The target was the N-terminal domain of an alpha/beta subunit of an F1/V1/A1 ATPase complex from Pseudomonadota. The site was a largely hydrophobic patch of strands and neighboring loops, approached by a helical minibinder of 79 residues. All structures and binding outcomes described here came from computation rather than measurement.

Target sequence: MSQLNPSEISSVLKEKIAGLDLSAERKNEGVIVSVSDGIVRIHGMGEVMYGELIEFENGVFGLALNLEQDSVGAVVLGDYLDLIEGQKATCTGKILEVPVGNEL

Starting binder sequence: GKERAYNILREIGRRARENGGRVSKKDVRELERITKKYGSRASRNILRLLRKAMDDPKKSALLLRALLYVLTQNIAAAQ

Folding the sequences together gives this model.
């Protein structure tokens, strides 16, 4: 594992800040690329967290289950018949809460 | 009734947490019964996925949390 010296850290930080500005909306958004058996594959959402709630265009939520470099697999927590390829999906920043099972 | 179902779900969640995220076969059968009584297409789907992920504690714990969430909503909506 390499360590950066102070001037390299400053340069890398500036690049990351610029990249974050350019991709901020993309980090929170993705596009459905497949729907099968209640699982949705979503391109984008580079900063989505495992177990994070995802909102679909029809207002139904999904749960981020598989995080891959270029895609996210999400399980749909409601009716998925209206979800199709090309639709937008949005990160909520919220973790799934369970009223009867907070301990999980 | 509904209260009994909530209590069963709560106990299943607790046992899974105490068992490293693993869900026992007995508790899967209890989840199946609750899902047959109150479930939706989504809860049936999640239960199917949970059965396939029994060997993976990280995935099974997350799928259990998803199932508990959906079943709690299903039970609340039932009349």
């Amino acid at each position: 594992m390499s360590q950066l010296n102070p001037s390299e850290i400053s340069s890398v930080l500036k690049e990351k800040i610029a990249g974050l500005d350019l991709s901020a909306e993309r980090k929170n958004e993705g596009v459905i690329v497949s729907v099968s058996d209640g699982i949705v594959r979503i391109h984008g959402m580079g900063e989505v967290m495992y177990g994070e709630l995802i909102e679909f265009e029809n207002g139904v939520f999904g749960l981020a289950l598989n995080l891959e470099q270029d895609s996210v697999g999400a399980v749909v927590l409601g009716d998925y018949l209206d979800l199709i390829e090309g639709q937008k999906a949005t990160c909520t920043g919220k973790i799934l809460e369970v009223p009867v099972g907070n301990e999980l | 009734g509904k209260e009994r179902a909530y209590n069963i779900l709560r106990e299943i969640g607790r046992r899974a947490r105490e068992n490293g995220g693993r869900v026992s076969k007995k508790d899967v059968r209890e989840l199946e019964r609750i899902t047959k009584k109150y479930g939706s297409r989504a809860s049936r789907n999640i239960l199917r996925l949970l059965r396939k992920a029994m060997d993976d504690p990280k995935k099974s714990a997350l799928l259990l949390r998803a199932l508990l969430y959906v079943l709690t909503q299903n039970i609340a909506a039932a009349q």

The target's strands supplied Ile39, Gly51, Leu63, Leu65 and Val75 to the site, and its loops supplied Asp37, Tyr50, Leu77, Tyr80, Ile95, Leu96 and Val100, among others. Each mutant was made from, and compared with, the best design so far.

Carrying p.Arg10Asn, p.Tyr69Glu and p.Thr72Ile, the binder was predicted to attach less firmly. Arg10, in helix 1, had rested against target Val100, while in helix 4 Tyr69 had covered target Leu77 and Leu96 and Thr72 had met target Pro99. The mutant could not be placed reliably. A carboxylate beside leucines was a plausible liability, though the three mutations were not separated.

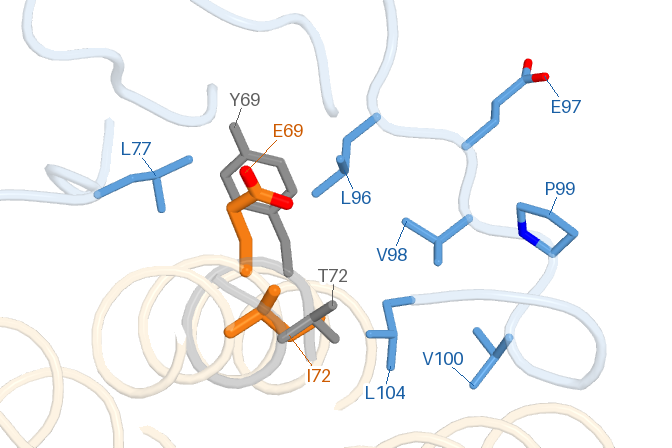
Binder p.Tyr69Glu and p.Thr72Ile near target Leu77, Leu96 and Pro99, with old side chains gray, new ones orange and target residues blue. Throughout, dashed lines are the polar contacts of just the one model drawn; some don't hold up in repeat predictions, and the text doesn't count them.

The predicted effect of p.Val70Phe on binding was strongly negative. Val70, in helix 4, had sat against target Leu77, and with phenylalanine no dependable binding position emerged. Both residues are hydrophobic, so the ring was probably too large for the space.

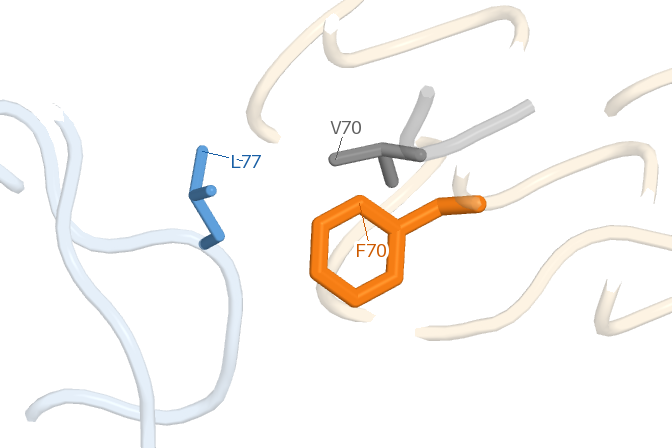
Binder p.Val70Phe beside target Leu77.

The binder bearing p.Lys58Arg engaged the target more tightly in the model than the starting design did. Lys58, in helix 4, had leaned on target Tyr50 and hydrogen-bonded to it through the binder's backbone. Arginine kept the packing without that bond. Its flat guanidinium group may have suited the aromatic ring better, although the contacts alone did not explain the gain. The mutation was carried forward.

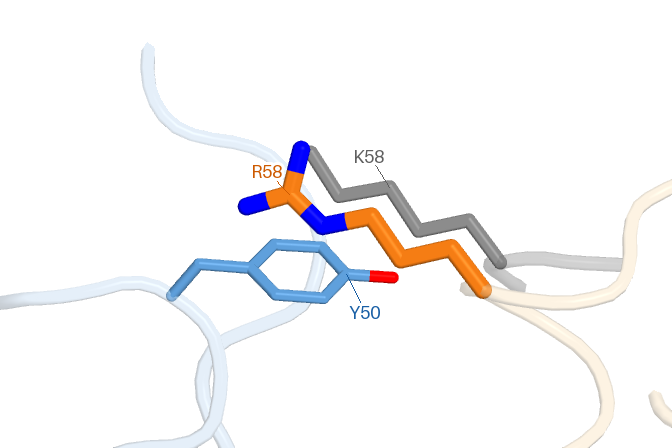
Binder p.Lys58Arg beside target Tyr50.

After p.Ile46Val and p.Tyr69Lys, the binder was predicted to bind more loosely. Position 46, in helix 3, only grazed the target around Val75 with either residue. Lys69 still reached target Leu96 but gave up Leu77. Binder Ala42 picked up that leucine, while binder Arg10 lost target Val100. A thin, charged chain may have covered the leucines less well than a ring.

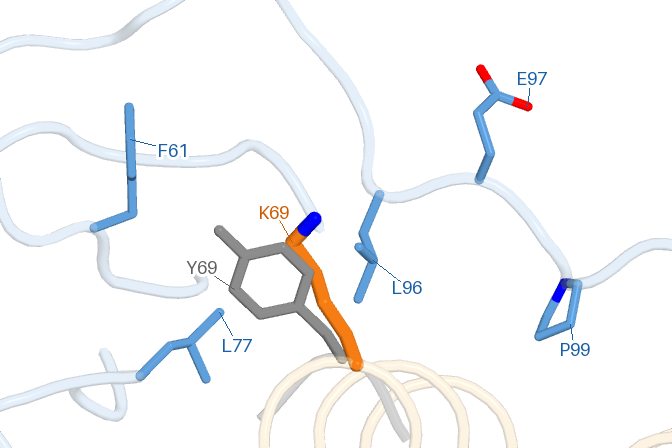
Binder p.Tyr69Lys near target Phe61, Leu77 and Leu96.

Modeling suggested that, upon p.Arg41Asp and p.Ala66Gly, the binder gained affinity. Arg41, in helix 3, had lain against target Tyr80 and Leu81, whereas aspartate just brushed Tyr80. Gly66, in helix 4, stayed in light touch with target Leu63, Leu77 and Leu96, as alanine had. No added contact explained the gain, and neither mutation could be credited alone. Both were kept.

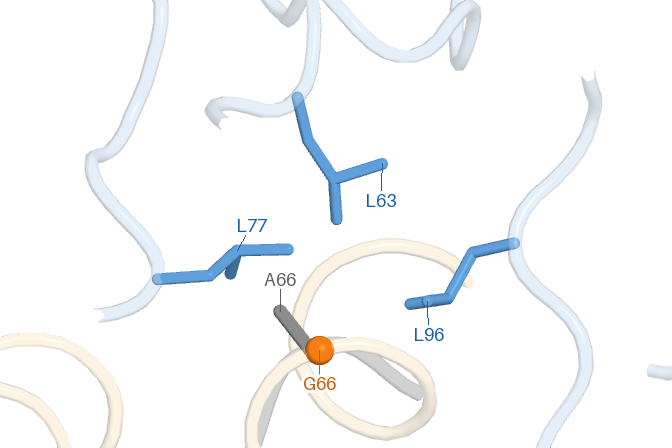
Binder p.Ala66Gly facing target Leu63, Leu77 and Leu96.

Given p.Arg58Val, p.Leu62Asn and p.Leu64Trp, the mutant was expected to fall far short of the best design so far in binding. In helix 4, Arg58 had met target Tyr50, Leu62 had nestled among target Tyr50, Gly51, Leu63 and Leu65, and Leu64 had touched target Leu104. The modeled complex became uncertain. A polar amide in that hydrophobic cluster was one likely cause, but the shortened 58 or enlarged 64 could also have contributed.

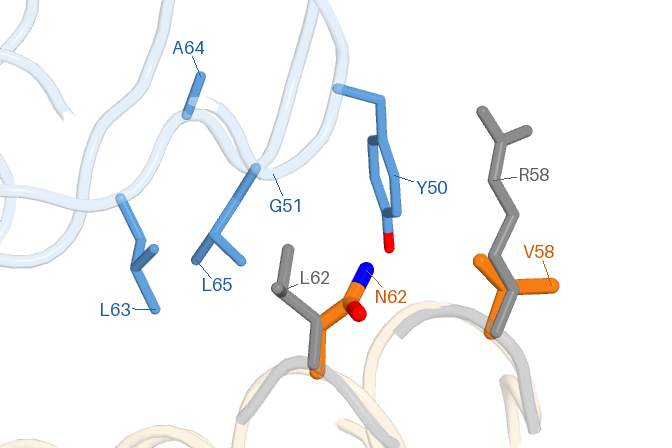
Binder p.Leu62Asn and p.Arg58Val, laid onto the earlier design's pose, near target Tyr50, Gly51, Leu63 and Leu65.

Carrying p.Lys59Glu, p.Leu62Phe and p.Arg65Lys, all in helix 4, the binder was predicted to attach more firmly. Glu59 lost the lysine's hydrogen bond to target Asn66 and only skimmed target Tyr50. Phe62 kept target Tyr50, Gly51 and Leu65, exchanging Leu63 for Ile95. Lys65 preserved the arginine's packing and hydrogen bond to the backbone at target Leu96, while letting go of Val98 and Leu104. Binder Ile46 also settled against target Val75. The ring may have filled its hydrophobic site well, but the gain belonged to the set, and all three were carried forward.

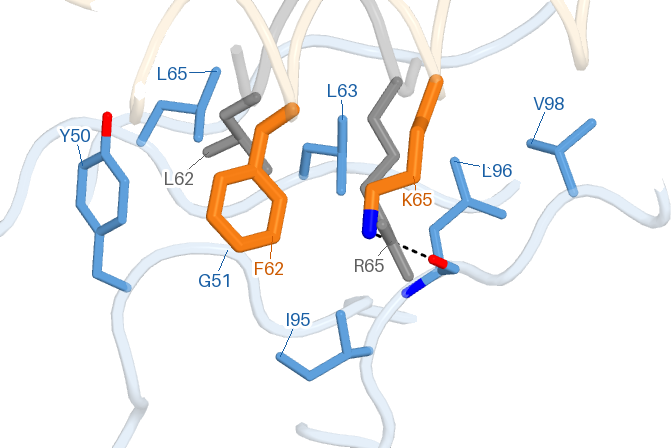
Binder p.Leu62Phe and p.Arg65Lys near target Tyr50, Leu65, Ile95 and Leu96.

The computed effect of p.Gly66Met on binding was sharply negative. Gly66 had lain close to target Leu77 and Leu96, and the methionine mutant found no convincing placement. The light contact had probably marked a tight gap between helix and target, with no room for a long side chain.

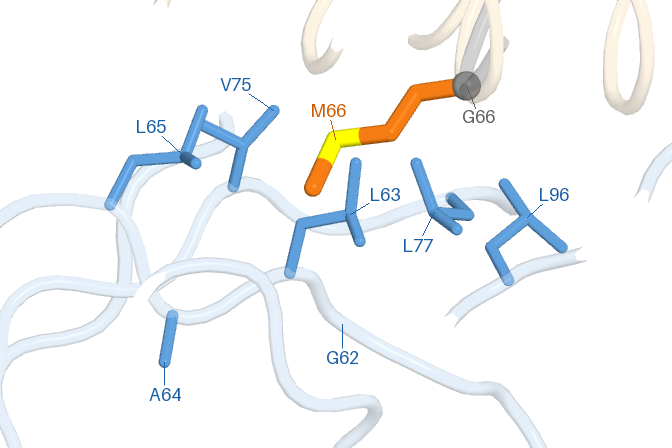
Binder p.Gly66Met, laid onto the earlier design's pose, among target Leu63, Leu77 and Leu96.

The binder bearing p.Ile46Val and p.Phe62Leu was predicted to engage the target about as tightly as the best design so far did. Val46 loosened the contact with target Val75, and Leu62 traded target Ile95 back for Leu63. Binder Asn45 gained a hydrogen bond to target Tyr80, and binder Arg48 one to the backbone of target Asp37. Either hydrophobic residue thus seemed workable at 62, which cautioned against crediting phenylalanine alone for the earlier gain. Neither mutation was kept.

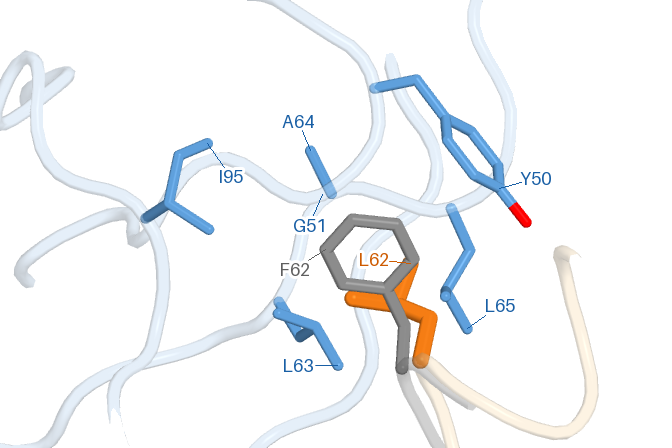
Binder p.Phe62Leu near target Tyr50, Leu63, Leu65 and Ile95.

After p.Ala42Leu, p.Phe62Leu and p.Thr72Trp, the binder likely bound much more loosely, according to the model, and its position became unclear. Ala42, in helix 3, had sat against target Gly78, and Thr72 by then had no stable contact. Since Leu62 had been tolerated, suspicion fell on the added bulk at 42 or 72. Alanine against glycine usually leaves little spare room.

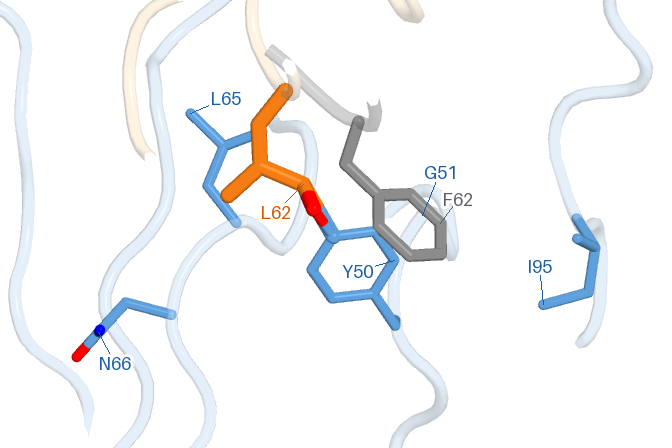
Binder p.Phe62Leu near target Tyr50, Gly51, Leu65 and Ile95.

Modeling suggested that, upon p.Arg10Tyr, the binder lost much of its affinity. Arg10 had rested on target Val100, and the mutant had no trustworthy pose. A flexible, charged chain may have suited this loop better than a rigid ring, although that contact hardly explained so large a loss.

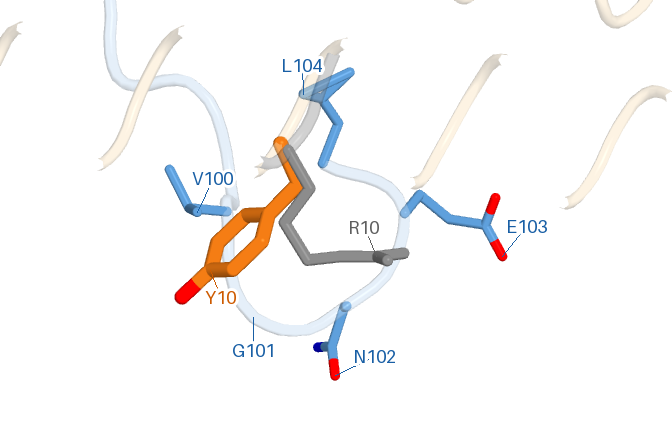
Binder p.Arg10Tyr, laid onto the earlier design's pose, near target Val100, Glu103 and Leu104.

Given p.Asn45Ser, p.Leu49Trp and p.Leu68Asp, the mutant was expected to bind far less well than the best design so far. In helix 3, Asn45 had hydrogen-bonded to the backbone of target Asp37, and Leu49 had covered target Ile39 and Val75. Leu68, in helix 4, had grazed target Val98 and Leu104. No clear complex was predicted. Serine may have been too short, tryptophan too large, or aspartate too polar for its neighbors.

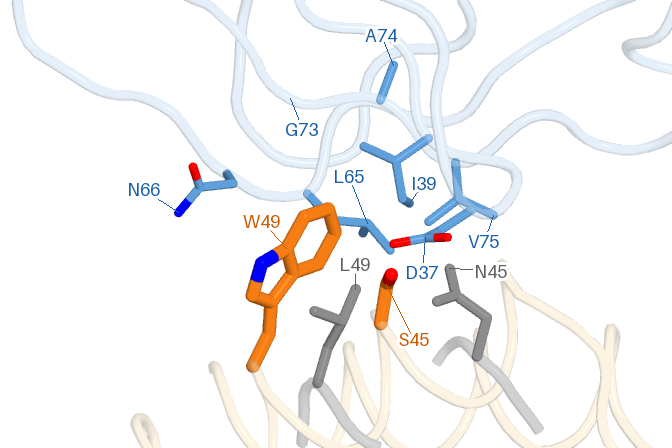
Binder p.Leu49Trp and p.Asn45Ser near target Asp37, Ile39 and Val75.

Carrying p.Arg17Phe and p.Tyr69Trp, the binder was predicted to attach far less firmly. Position 17, in helix 1, made no lasting target contact before or after, and Trp69 met target Leu77 and Leu96 just as tyrosine had. The contacts did not explain the loss, a reminder that keeping the same neighbors need not preserve predicted affinity.

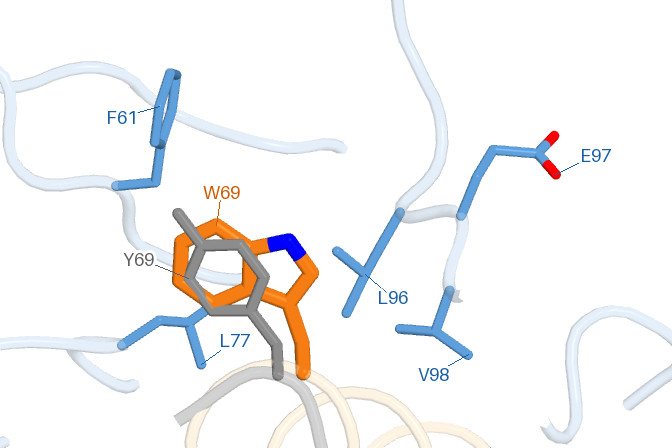
Binder p.Tyr69Trp near target Phe61, Leu77 and Leu96.

The modeled effect of p.Lys65Ser on binding was heavily negative, and the binder's placement was left in doubt. Lys65 had lain along target Leu96 and hydrogen-bonded to its backbone, as arginine had earlier. Serine can also donate a hydrogen bond, but it probably lacked both the reach and the hydrocarbon stem.

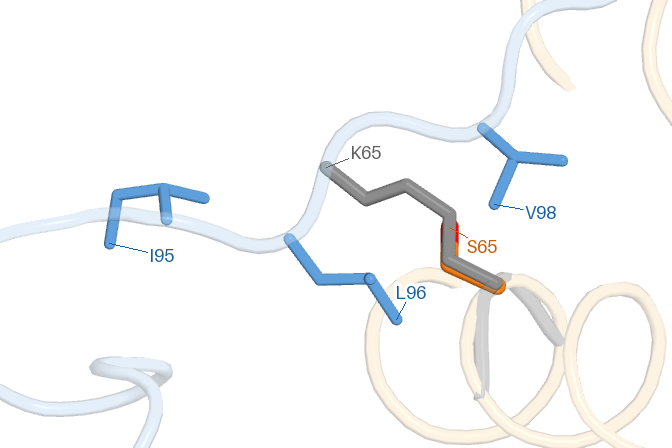
Binder p.Lys65Ser, laid onto the earlier design's pose, near target Ile95, Leu96 and Val98.

The binder bearing p.Asn45Leu, p.Gly66Asn and p.Tyr69Trp engaged the target far less tightly in the prediction than the best design so far did, with no reliable pose. Leucine could not supply the side-chain hydrogen bond to target Asp37's backbone, asparagine brought polar bulk toward target Leu77 and Leu96, and tryptophan enlarged the ring over those leucines. Any of these could have mattered.

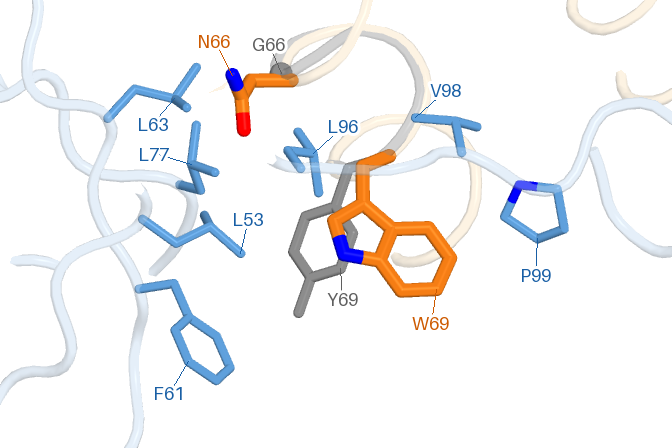
Binder p.Tyr69Trp and p.Gly66Asn, laid onto the earlier design's pose, near target Leu63, Leu77 and Leu96.

After p.Ile46Gln and p.Leu49Val, the binder was expected to bind much more loosely. Both original residues had contacted target Val75, with Leu49 also reaching Ile39, and the mutant could not be positioned with confidence. Making one polar and shortening the other probably weakened the hydrophobic footing of helix 3.

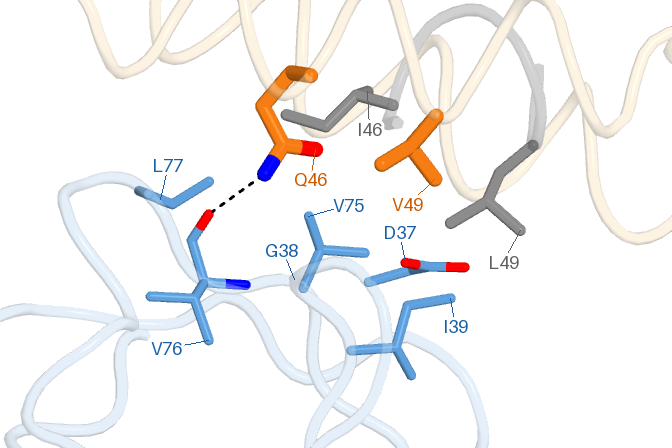
Binder p.Ile46Gln and p.Leu49Val near target Ile39, Val75 and Leu77.

Modeling suggested that, upon p.Gly66Ile, the binder lost a great deal of affinity. Glycine's close approach to target Leu77 and Leu96 gave way to an uncertain complex. As with methionine, a hydrophobic side chain did not help, which pointed to size as the limit.

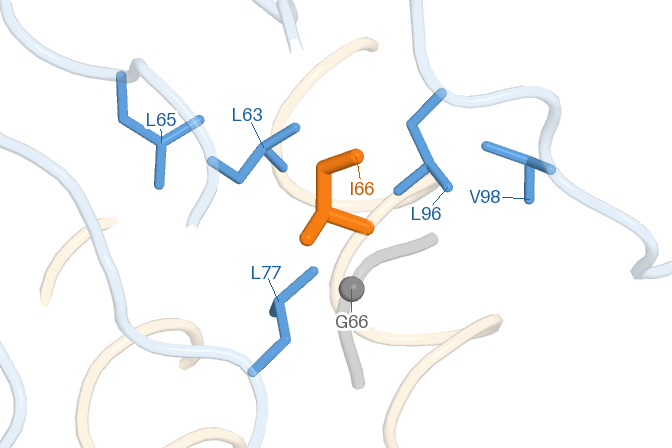
Binder p.Gly66Ile, laid onto the earlier design's pose, among target Leu63, Leu77 and Leu96.

The best design overall carried p.Arg41Asp, p.Lys58Arg, p.Lys59Glu, p.Leu62Phe, p.Arg65Lys and p.Ala66Gly. It was predicted to bind far better than the starting design, with a confidently modeled interface.

Final binder sequence: GKERAYNILREIGRRARENGGRVSKKDVRELERITKKYGSDASRNILRLLRKAMDDPRESAFLLKGLLYVLTQNIAAAQ

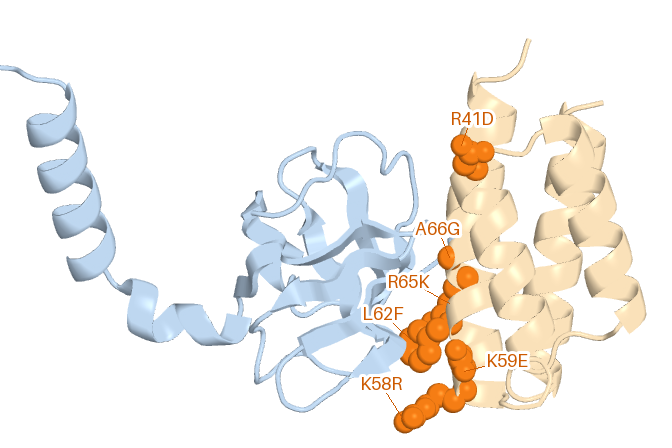
The whole final complex, with the target pale blue, the binder pale orange and side chains that differ from the start as orange spheres.

The predictions favored a binder whose helix 4 lay close against the target's hydrophobic patch. They preferred arginine at 58 beside target Tyr50, phenylalanine or leucine at 62 among target Tyr50, Gly51 and Leu65, and a long hydrogen-bond donor such as lysine at 65 for the backbone of target Leu96. Around target Leu77, they favored glycine or at most alanine at 66, valine at 70 and tyrosine at 69, though 69 was never changed alone.

The support for helix 3 also came from combined mutations. It pointed to alanine at 42 against target Gly78, asparagine at 45 for the backbone of target Asp37, and aliphatic residues at 46 and 49 over target Val75 and Ile39. In helix 1, arginine at 10 was preferred to tyrosine beside target Val100. The clearest things to avoid were bulk at 66 or 70, a short side chain at 65 and, more tentatively, polar or charged replacements for the hydrophobic contacts.